The starting design was a 72-residue minibinder of four helices, directed against an Rrf2 family transcriptional regulator from Gammaproteobacteria.

Target sequence: MKISSKARYAIQSMLQLALSPDARPVTLSQLTQQQGISPSYLEQLLAGLRGQTLVSGVRGPGGGYRLAKAADKISIEDIIIAVHEEHVIRPPKSQHEDSLYNDMWWDLSERLQSFLTGISLADLMAREDVQRHLHEQHLLKGRQPETMA

Starting binder sequence: SREEIIKLIKAMMKSDDAREIYELQQKLRRVLKEQGIPEEDIEEFIDLLEIELFVQDPELYDELEAIEEEEQ

This is the structural model for those sequences.
């Protein structure tokens, strides 16, 4: 799967957790229903997010997942790093001794990193177009948006 | 050249037309390949730029994704 698709599902899942009424935990079933992806794939994303202390699990009735940090303390870069285990937004692993290739790639990667580090989950939550997109995508994949605020 | 790559990226991020973005992506792939960057690294970089696009304009990202699937 493309890095952009993986990042998209992770960001959308984080938004769903952040927008949950009264910070109520969101179950795996609710997340899979909203995203239209398999439970096992979503569990993989959540494992990464939990491993980086971005989400936490809640046991028992009414349990599920919720944010482990305030939304304004979670950057988009944090989310991408959490679900992309190897390297995200950094120089390629193959280190060429030719500095021109590495300098160019580093500059491009640094630009992207600065952008993604500078945007928080809270910034996305505040955007009406982002909230609308999340609702529209849910309607296209499901017919029951009442679980979202 | 470096300047050409930066110009292409800026044009991609300013566009509101998914077909234009797709064409600019194809051009960017060609330019990066000519610089000797491995195809694997090129695709990873393009994917990262698509994350930026998603964050900036989720609807435009979905339109681009649909074009990409259609052209494949």

Nothing was tested at the bench: all structures and effects on binding were computed.

Helix 3 of the binder lay along a largely hydrophobic surface, with Phe45, Leu48, Ile51, Phe54 and Val55 meeting target residues that included Ile3, Ile11, Trp105, Leu108, Leu112 and Phe115. Helices 1 and 2 reached the target's Met104, while helix 4 touched its Arg8 and His133. Below, mutations are always in the binder, and the parent sequence is the best design at that point.

## Variant 1

Relative to the starting design, the variant carrying Met13Ile, Pro38Gln, Glu52Asp and Asp62Asn was predicted to bind far more weakly. No reliable complex emerged. In the parent, Pro38 had rested against the target's Tyr101, Glu52 against its Leu112 and Phe115, and Asp62 had hydrogen-bonded to its His133. Met13 had no stable contact. The loss could not be assigned to one mutation.

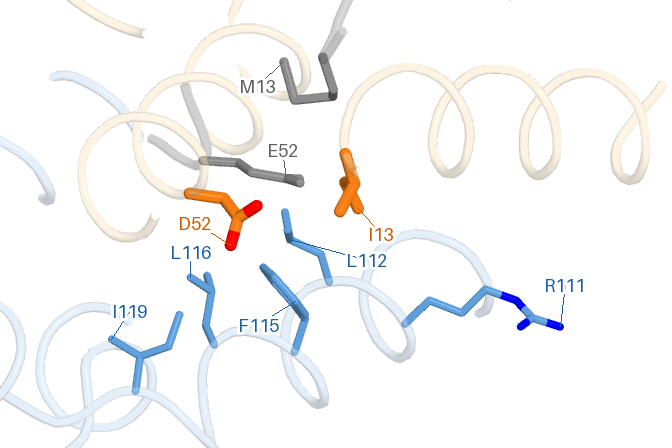
Glu52Asp and Met13Ile near target Leu112, Phe115 and Leu116, with old side chains gray, new ones orange and target residues blue. Each close-up shows one of several predicted models, with close polar atoms joined by dashes; the text follows the consensus of the predictions, so the two can differ.

## Variant 2

Glu52Val is worth a look because it left predicted binding about the same. Glutamate in helix 3 had lain against the target's Leu112 and Phe115, whereas valine met Phe115 and Leu116. Neighboring Val55 moved from the target's Phe115 to its Ile76. One set of nonpolar contacts apparently replaced an equivalent set, and the parent was kept.

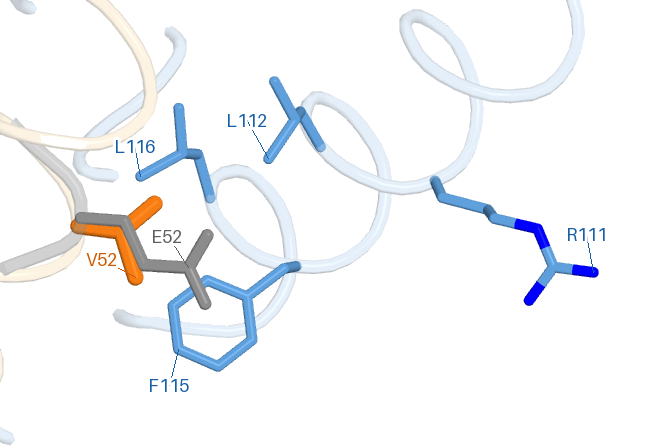
Glu52Val with target Arg111, Leu112, Phe115 and Leu116.

## Variant 3

With Asp47Phe, Glu50Ile, Glu52Arg and Asp57Val, predicted affinity fell sharply. The complex could not be modelled with confidence. Asp47 had hydrogen-bonded to the backbone of target Ile3, and Glu50 had paired with target Lys2 and Ser4. Hydrophobic replacements cannot make such bonds, which may have contributed, as may placing arginine near the target's Arg111.

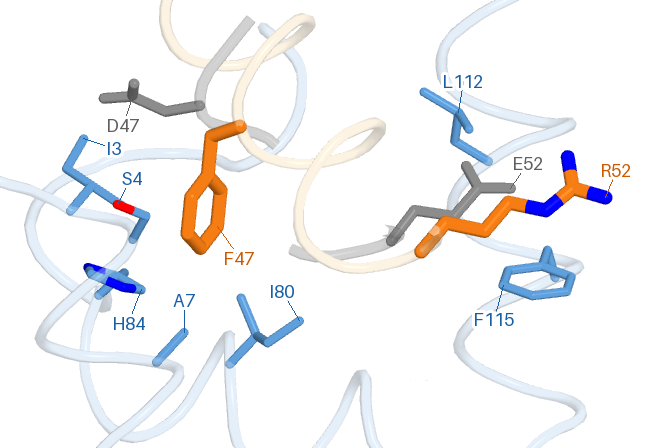
Asp47Phe and Glu52Arg with target Ile3, Ser4, Leu112 and Phe115.

## Variant 4

There was reason to expect much weaker binding from Ile9Phe, Leu49Ile, Glu52Asp and Phe54Asn together. Again the binder found no dependable position. Ile9 and Leu49 had only grazed the target, but Phe54 had covered its Arg8, Ile11 and Gln12. Exchanging that ring for a small amide was a plausible cause, though it was not tested alone.

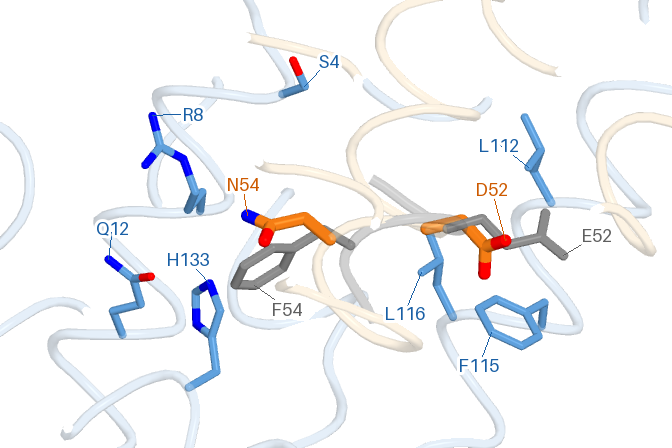
Phe54Asn and Glu52Asp, laid onto the earlier design's pose, with target Arg8, Gln12, Leu112 and Phe115.

## Variant 5

Compared with the parent sequence, the combination of Ile6Asp, Leu32Trp and Tyr61Phe was predicted to bind better. Leu32 in helix 2 had made no lasting contact, whereas the larger tryptophan reached the target's Met104 and Leu108. Phe61 still lay against target Arg8, and position 6 stayed off the interface. Nearby, the binder's Glu44 gained a hydrogen bond to target Tyr101. The added hydrophobic coverage may explain the gain, although tryptophan's share was not isolated. All three mutations were carried forward.

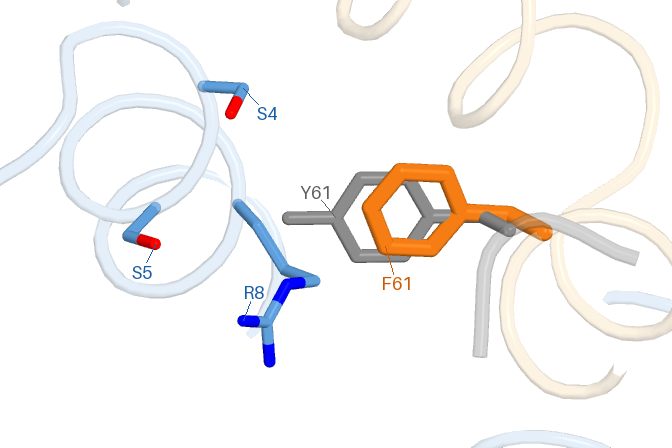
Tyr61Phe with target Ser4, Ser5 and Arg8.

## Variant 6

The set Ile9Arg, Glu59Gln and Phe61Met impaired predicted binding. Arg9 in helix 1 still touched the target's Arg111, but now brought like charges together. Gln59 in helix 4 lost glutamate's salt bridge to target Arg132, and Met61 failed to hold the ring's contact with target Arg8. Any of these could have counted against the variant.

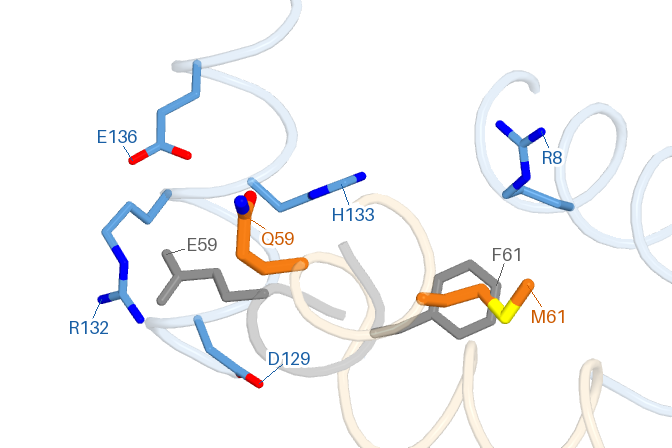
Glu59Gln and Phe61Met with target Arg8, Arg132, His133 and Glu136.

## Variant 7

The computed affinity of the Asp41Asn, Leu49Met and Glu52Ala variant decreased. Asn41 left the target's Tyr101 for its Pro92 and Trp105, and Met49 gave up leucine's contact with target Leu108. Ala52 still met target Phe115, but lost the salt bridge that glutamate made with Arg111 in this parent. The binder also shifted, taking Trp32 away from target Met104 and Leu108, so the cost may have been spread across the interface.

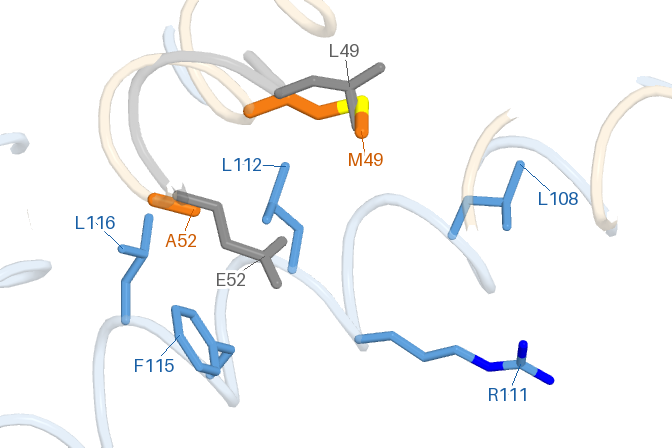
Glu52Ala and Leu49Met with target Leu108, Arg111, Leu112 and Phe115.

## Variant 8

Leu48Phe, Gln56Phe and Phe61Pro were expected to make binding far weaker. Leu48, in the middle of helix 3, had nestled among the target's Val88, Trp105 and Leu108. Phenylalanine met only target Ile3, suggesting that the ring fitted this space poorly. Phe56 preserved the backbone hydrogen bond to target Arg127. Pro61 still touched target Arg8, but proline lacks an amide hydrogen and may have strained helix 4.

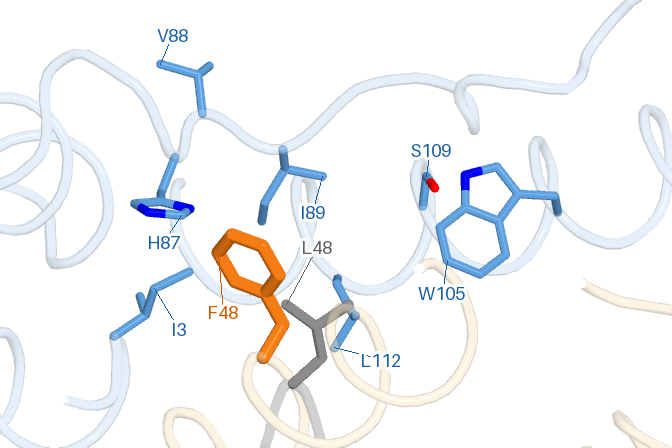
Leu48Phe with target Ile3, Val88, Trp105 and Leu112.

## Variant 9

Relative to the parent, the Glu50Thr, Ile51Met, Phe54Trp and Phe61Lys variant was predicted to bind much worse. It gave no trustworthy complex. Ile51 had fitted against the target's Ile3, Ser4, Ala7 and Leu112, so longer or bulkier side chains here and at position 54 may have crowded the interface. Threonine also removed the charge that paired with target Lys2, and lysine put a positive charge where Phe61 had met target Arg8.

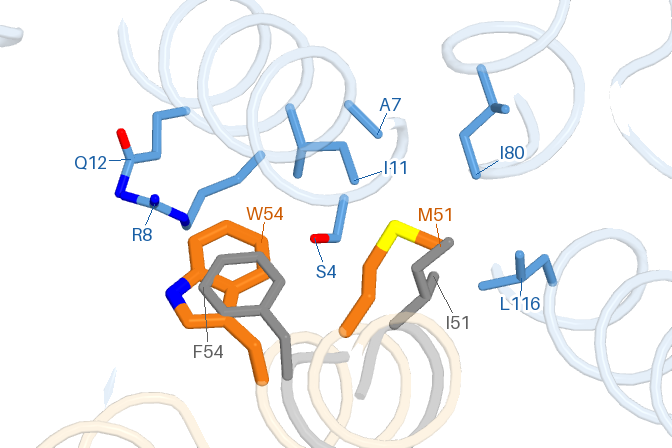
Ile51Met and Phe54Trp with target Ala7, Arg8, Ile11 and Gln12.

## Variant 10

Pro58Met is worth a look because it improved predicted binding. At the start of helix 4, proline had touched only the target's His133. Methionine kept that contact, reached target Val130 and made a backbone hydrogen bond to target Asp129. The gain probably came from a longer nonpolar side chain together with a backbone freed from proline's ring. This variant became the parent sequence.

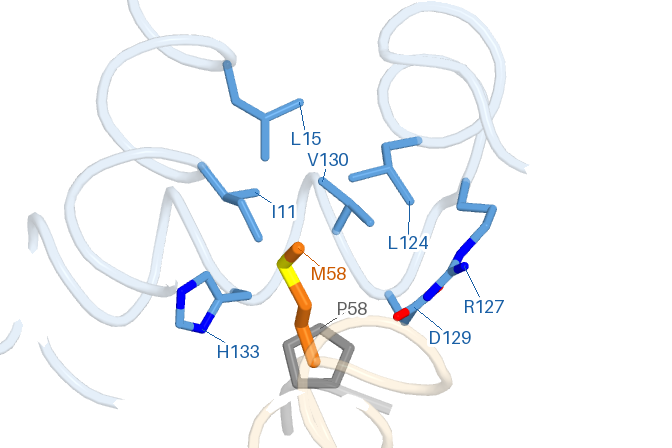
Pro58Met with target Asp129, Val130 and His133.

## Variant 11

With Ile5Lys, Glu44Asn, Leu49Glu and Glu50His, modelled affinity dropped steeply. No convincing bound arrangement remained. Ile5 and Leu49 had contacted the target's Met104 and Leu108, respectively, and burying charges against these nonpolar residues would be costly. The other mutations replaced the binder's hydrogen-bond partners for target Tyr101 and Ser4, so the causes could not be separated.

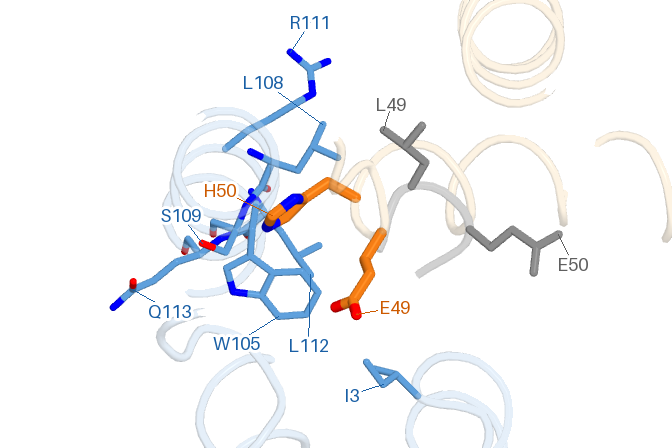
Glu50His and Leu49Glu, laid onto the earlier design's pose, with target Ile3, Trp105, Leu108 and Leu112.

## Variant 12

There was reason to expect far weaker binding from Glu52Val, Met58Pro and Glu59Lys. Val52 gave up the salt bridge to target Arg111, Pro58 lost methionine's contacts with target Asp129 and Val130, and Lys59 could not pair with target Arg132. The binder shifted as well. Glu52Val had been neutral alone, which pointed toward the helix 4 mutations, although that earlier parent had lacked the Arg111 bridge.

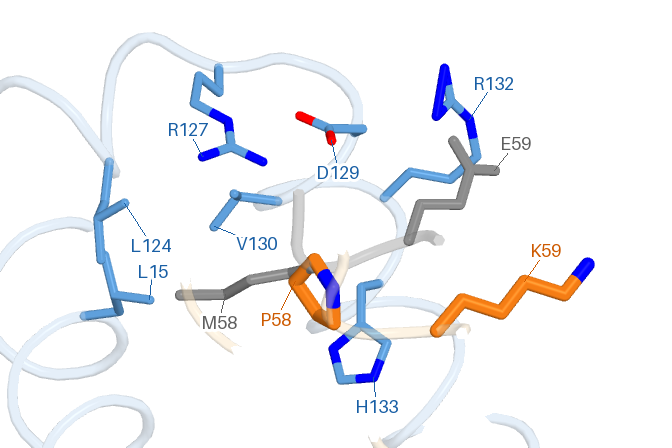
Met58Pro and Glu59Lys with target Asp129, Val130, Arg132 and His133.

## Variant 13

Against the parent sequence, Gln35Met, Phe45Met, Glu50Lys and Leu60Val together gave better predicted binding. Met35 in helix 2 settled against the target's Leu100, which glutamine had only brushed. Met45 kept the ring's contacts with target Tyr101, Met104 and Leu108, but not Trp105. Lys50 lost the hydrogen bond to target Ser4, while Val60 remained off the interface. The binder's Asp47 gained a bond to that serine's backbone, and its Leu48 reached target Leu112. A better overall fit may have outweighed the losses. All four mutations were carried forward.

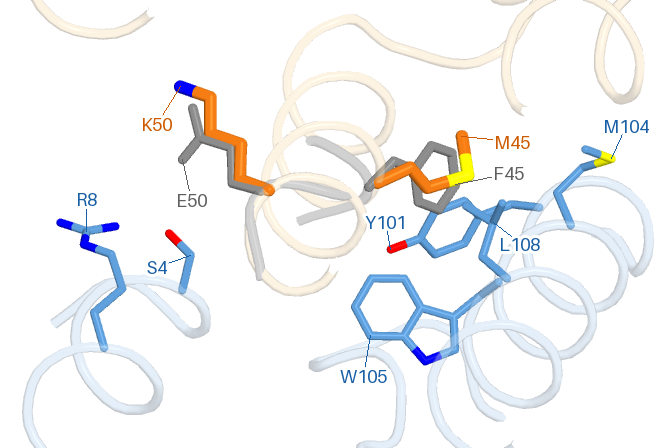
Phe45Met and Glu50Lys with target Ser4, Tyr101, Met104 and Leu108.

## Variant 14

The set Met35Val, Phe54His and Asp62Phe greatly impaired predicted binding. The shorter Val35 scarcely reached target Leu100. His54 held none of phenylalanine's contacts with target Arg8, Ile11, Gln12 and His133, suggesting that a smaller, more polar ring was a poor substitute. Phe62 lay against target Arg8 and His133 but could not make aspartate's hydrogen bond to the histidine.

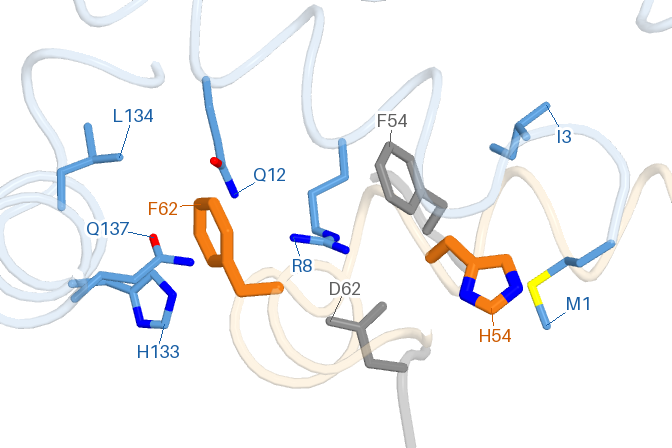
Asp62Phe and Phe54His, with the old binder laid onto the new pose, near target Arg8, Gln12 and His133.

## Variant 15

The predicted affinity of the Asp41Glu, Glu52Val, Phe54Tyr and Met58Pro variant decreased greatly. Glu41 gained a hydrogen bond to target Tyr101, and Val52 exchanged the salt bridge to target Arg111 for more hydrophobic contact. However, Tyr54 lost the target's Gln12 and His133, and Pro58 again lost its Asp129 and Val130. The thinner coverage around His133 may have outweighed the gains.

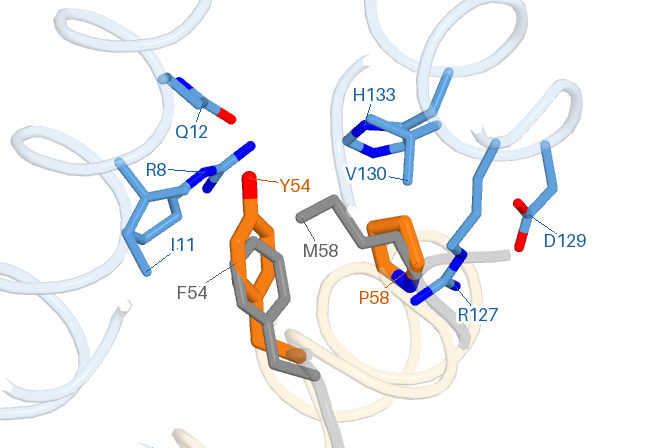
Met58Pro and Phe54Tyr with target Arg8, Gln12, Val130 and His133.

## Variant 16

Glu44Gln, Asp47Ser, Met58Pro and Phe61Tyr were expected to make binding weaker. Gln44 and Ser47 preserved their predecessors' hydrogen bonds but lost contact with the target's Pro92 and Lys2, respectively. Tyr61 added a hydrogen bond to target Ser4. Pro58 once more touched only target His133, and undoing that earlier improvement probably contributed to the decline.

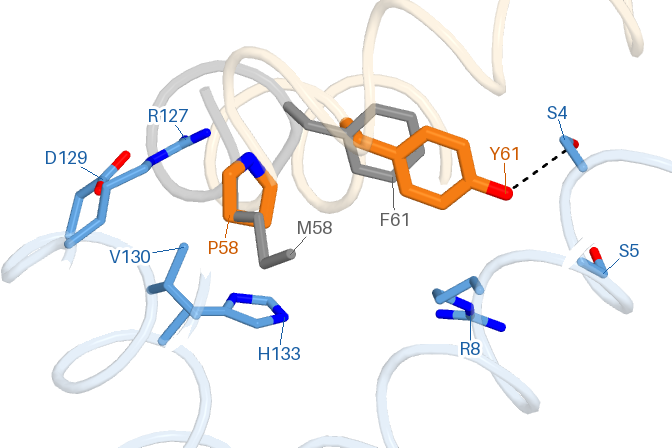
Met58Pro and Phe61Tyr with target Ser4, Arg8, Val130 and His133.

## Variant 17

Relative to the parent, the Phe61Met variant was predicted to bind worse. Methionine made no persistent contact where the ring had lain against target Arg8, and the binder's Phe54 slipped away from target His133. This single mutation suggested that a flat aromatic face suited the arginine better than a flexible chain did.

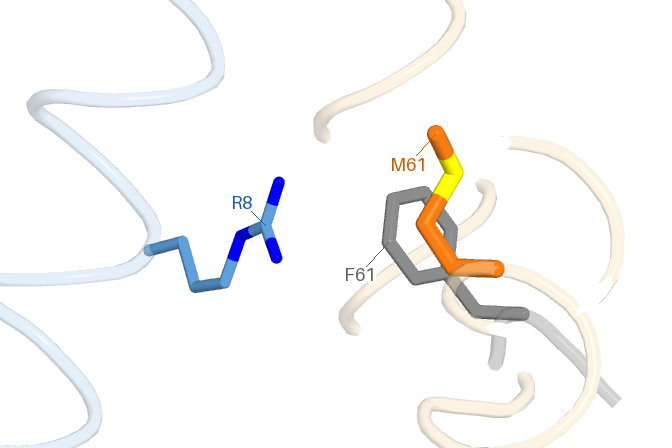
Phe61Met with target Arg8.

## The resulting design

Variant 13 was the best design overall. It had a confidently modelled interface and was predicted to bind far better than the starting design. It carried Ile6Asp, Leu32Trp, Gln35Met, Phe45Met, Glu50Lys, Pro58Met, Leu60Val and Tyr61Phe.

Final binder sequence: SREEIDKLIKAMMKSDDAREIYELQQKLRRVWKEMGIPEEDIEEMIDLLKIELFVQDMEVFDELEAIEEEEQ

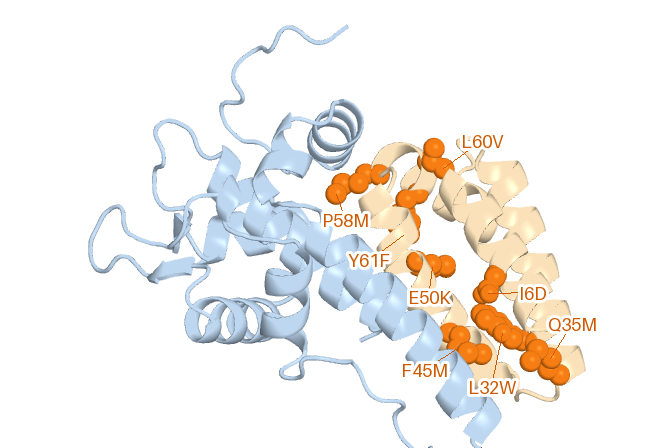
The whole final complex, with the target pale blue, the binder pale orange and side chains that differ from the start as orange spheres.

## What the target favored

The predictions favored a hydrophobic face on binder helix 3: Leu48 near target Trp105, Leu108 and Leu112, Ile51 against Ile3 and Ala7, Phe54 over Arg8, Ile11 and Gln12, and Val55 against Phe115. Binder Trp32, Met35 and Met45 extended this face across the target's Leu100, Tyr101, Met104 and Leu108, although each arrived with other mutations. The clearest evidence concerned helix 4, where methionine was preferred to proline at position 58 and phenylalanine to methionine at position 61.

Around this core, the favored design placed binder Asp47 against target Ile3 and Ser4, Glu44 against Tyr101 and Asp62 against His133. Its acidic Glu52 and Glu59 paired with target Arg111 and Arg132, though position 52 had tolerated valine in the starting design.

The predictions argued against proline at binder position 58 and the loss of the ring at 61. Less certainly, because these changes came in groups, they disfavored replacing Leu48, Ile51 or Phe54, putting charges against the target's hydrophobic surface, and placing positive side chains beside its arginines.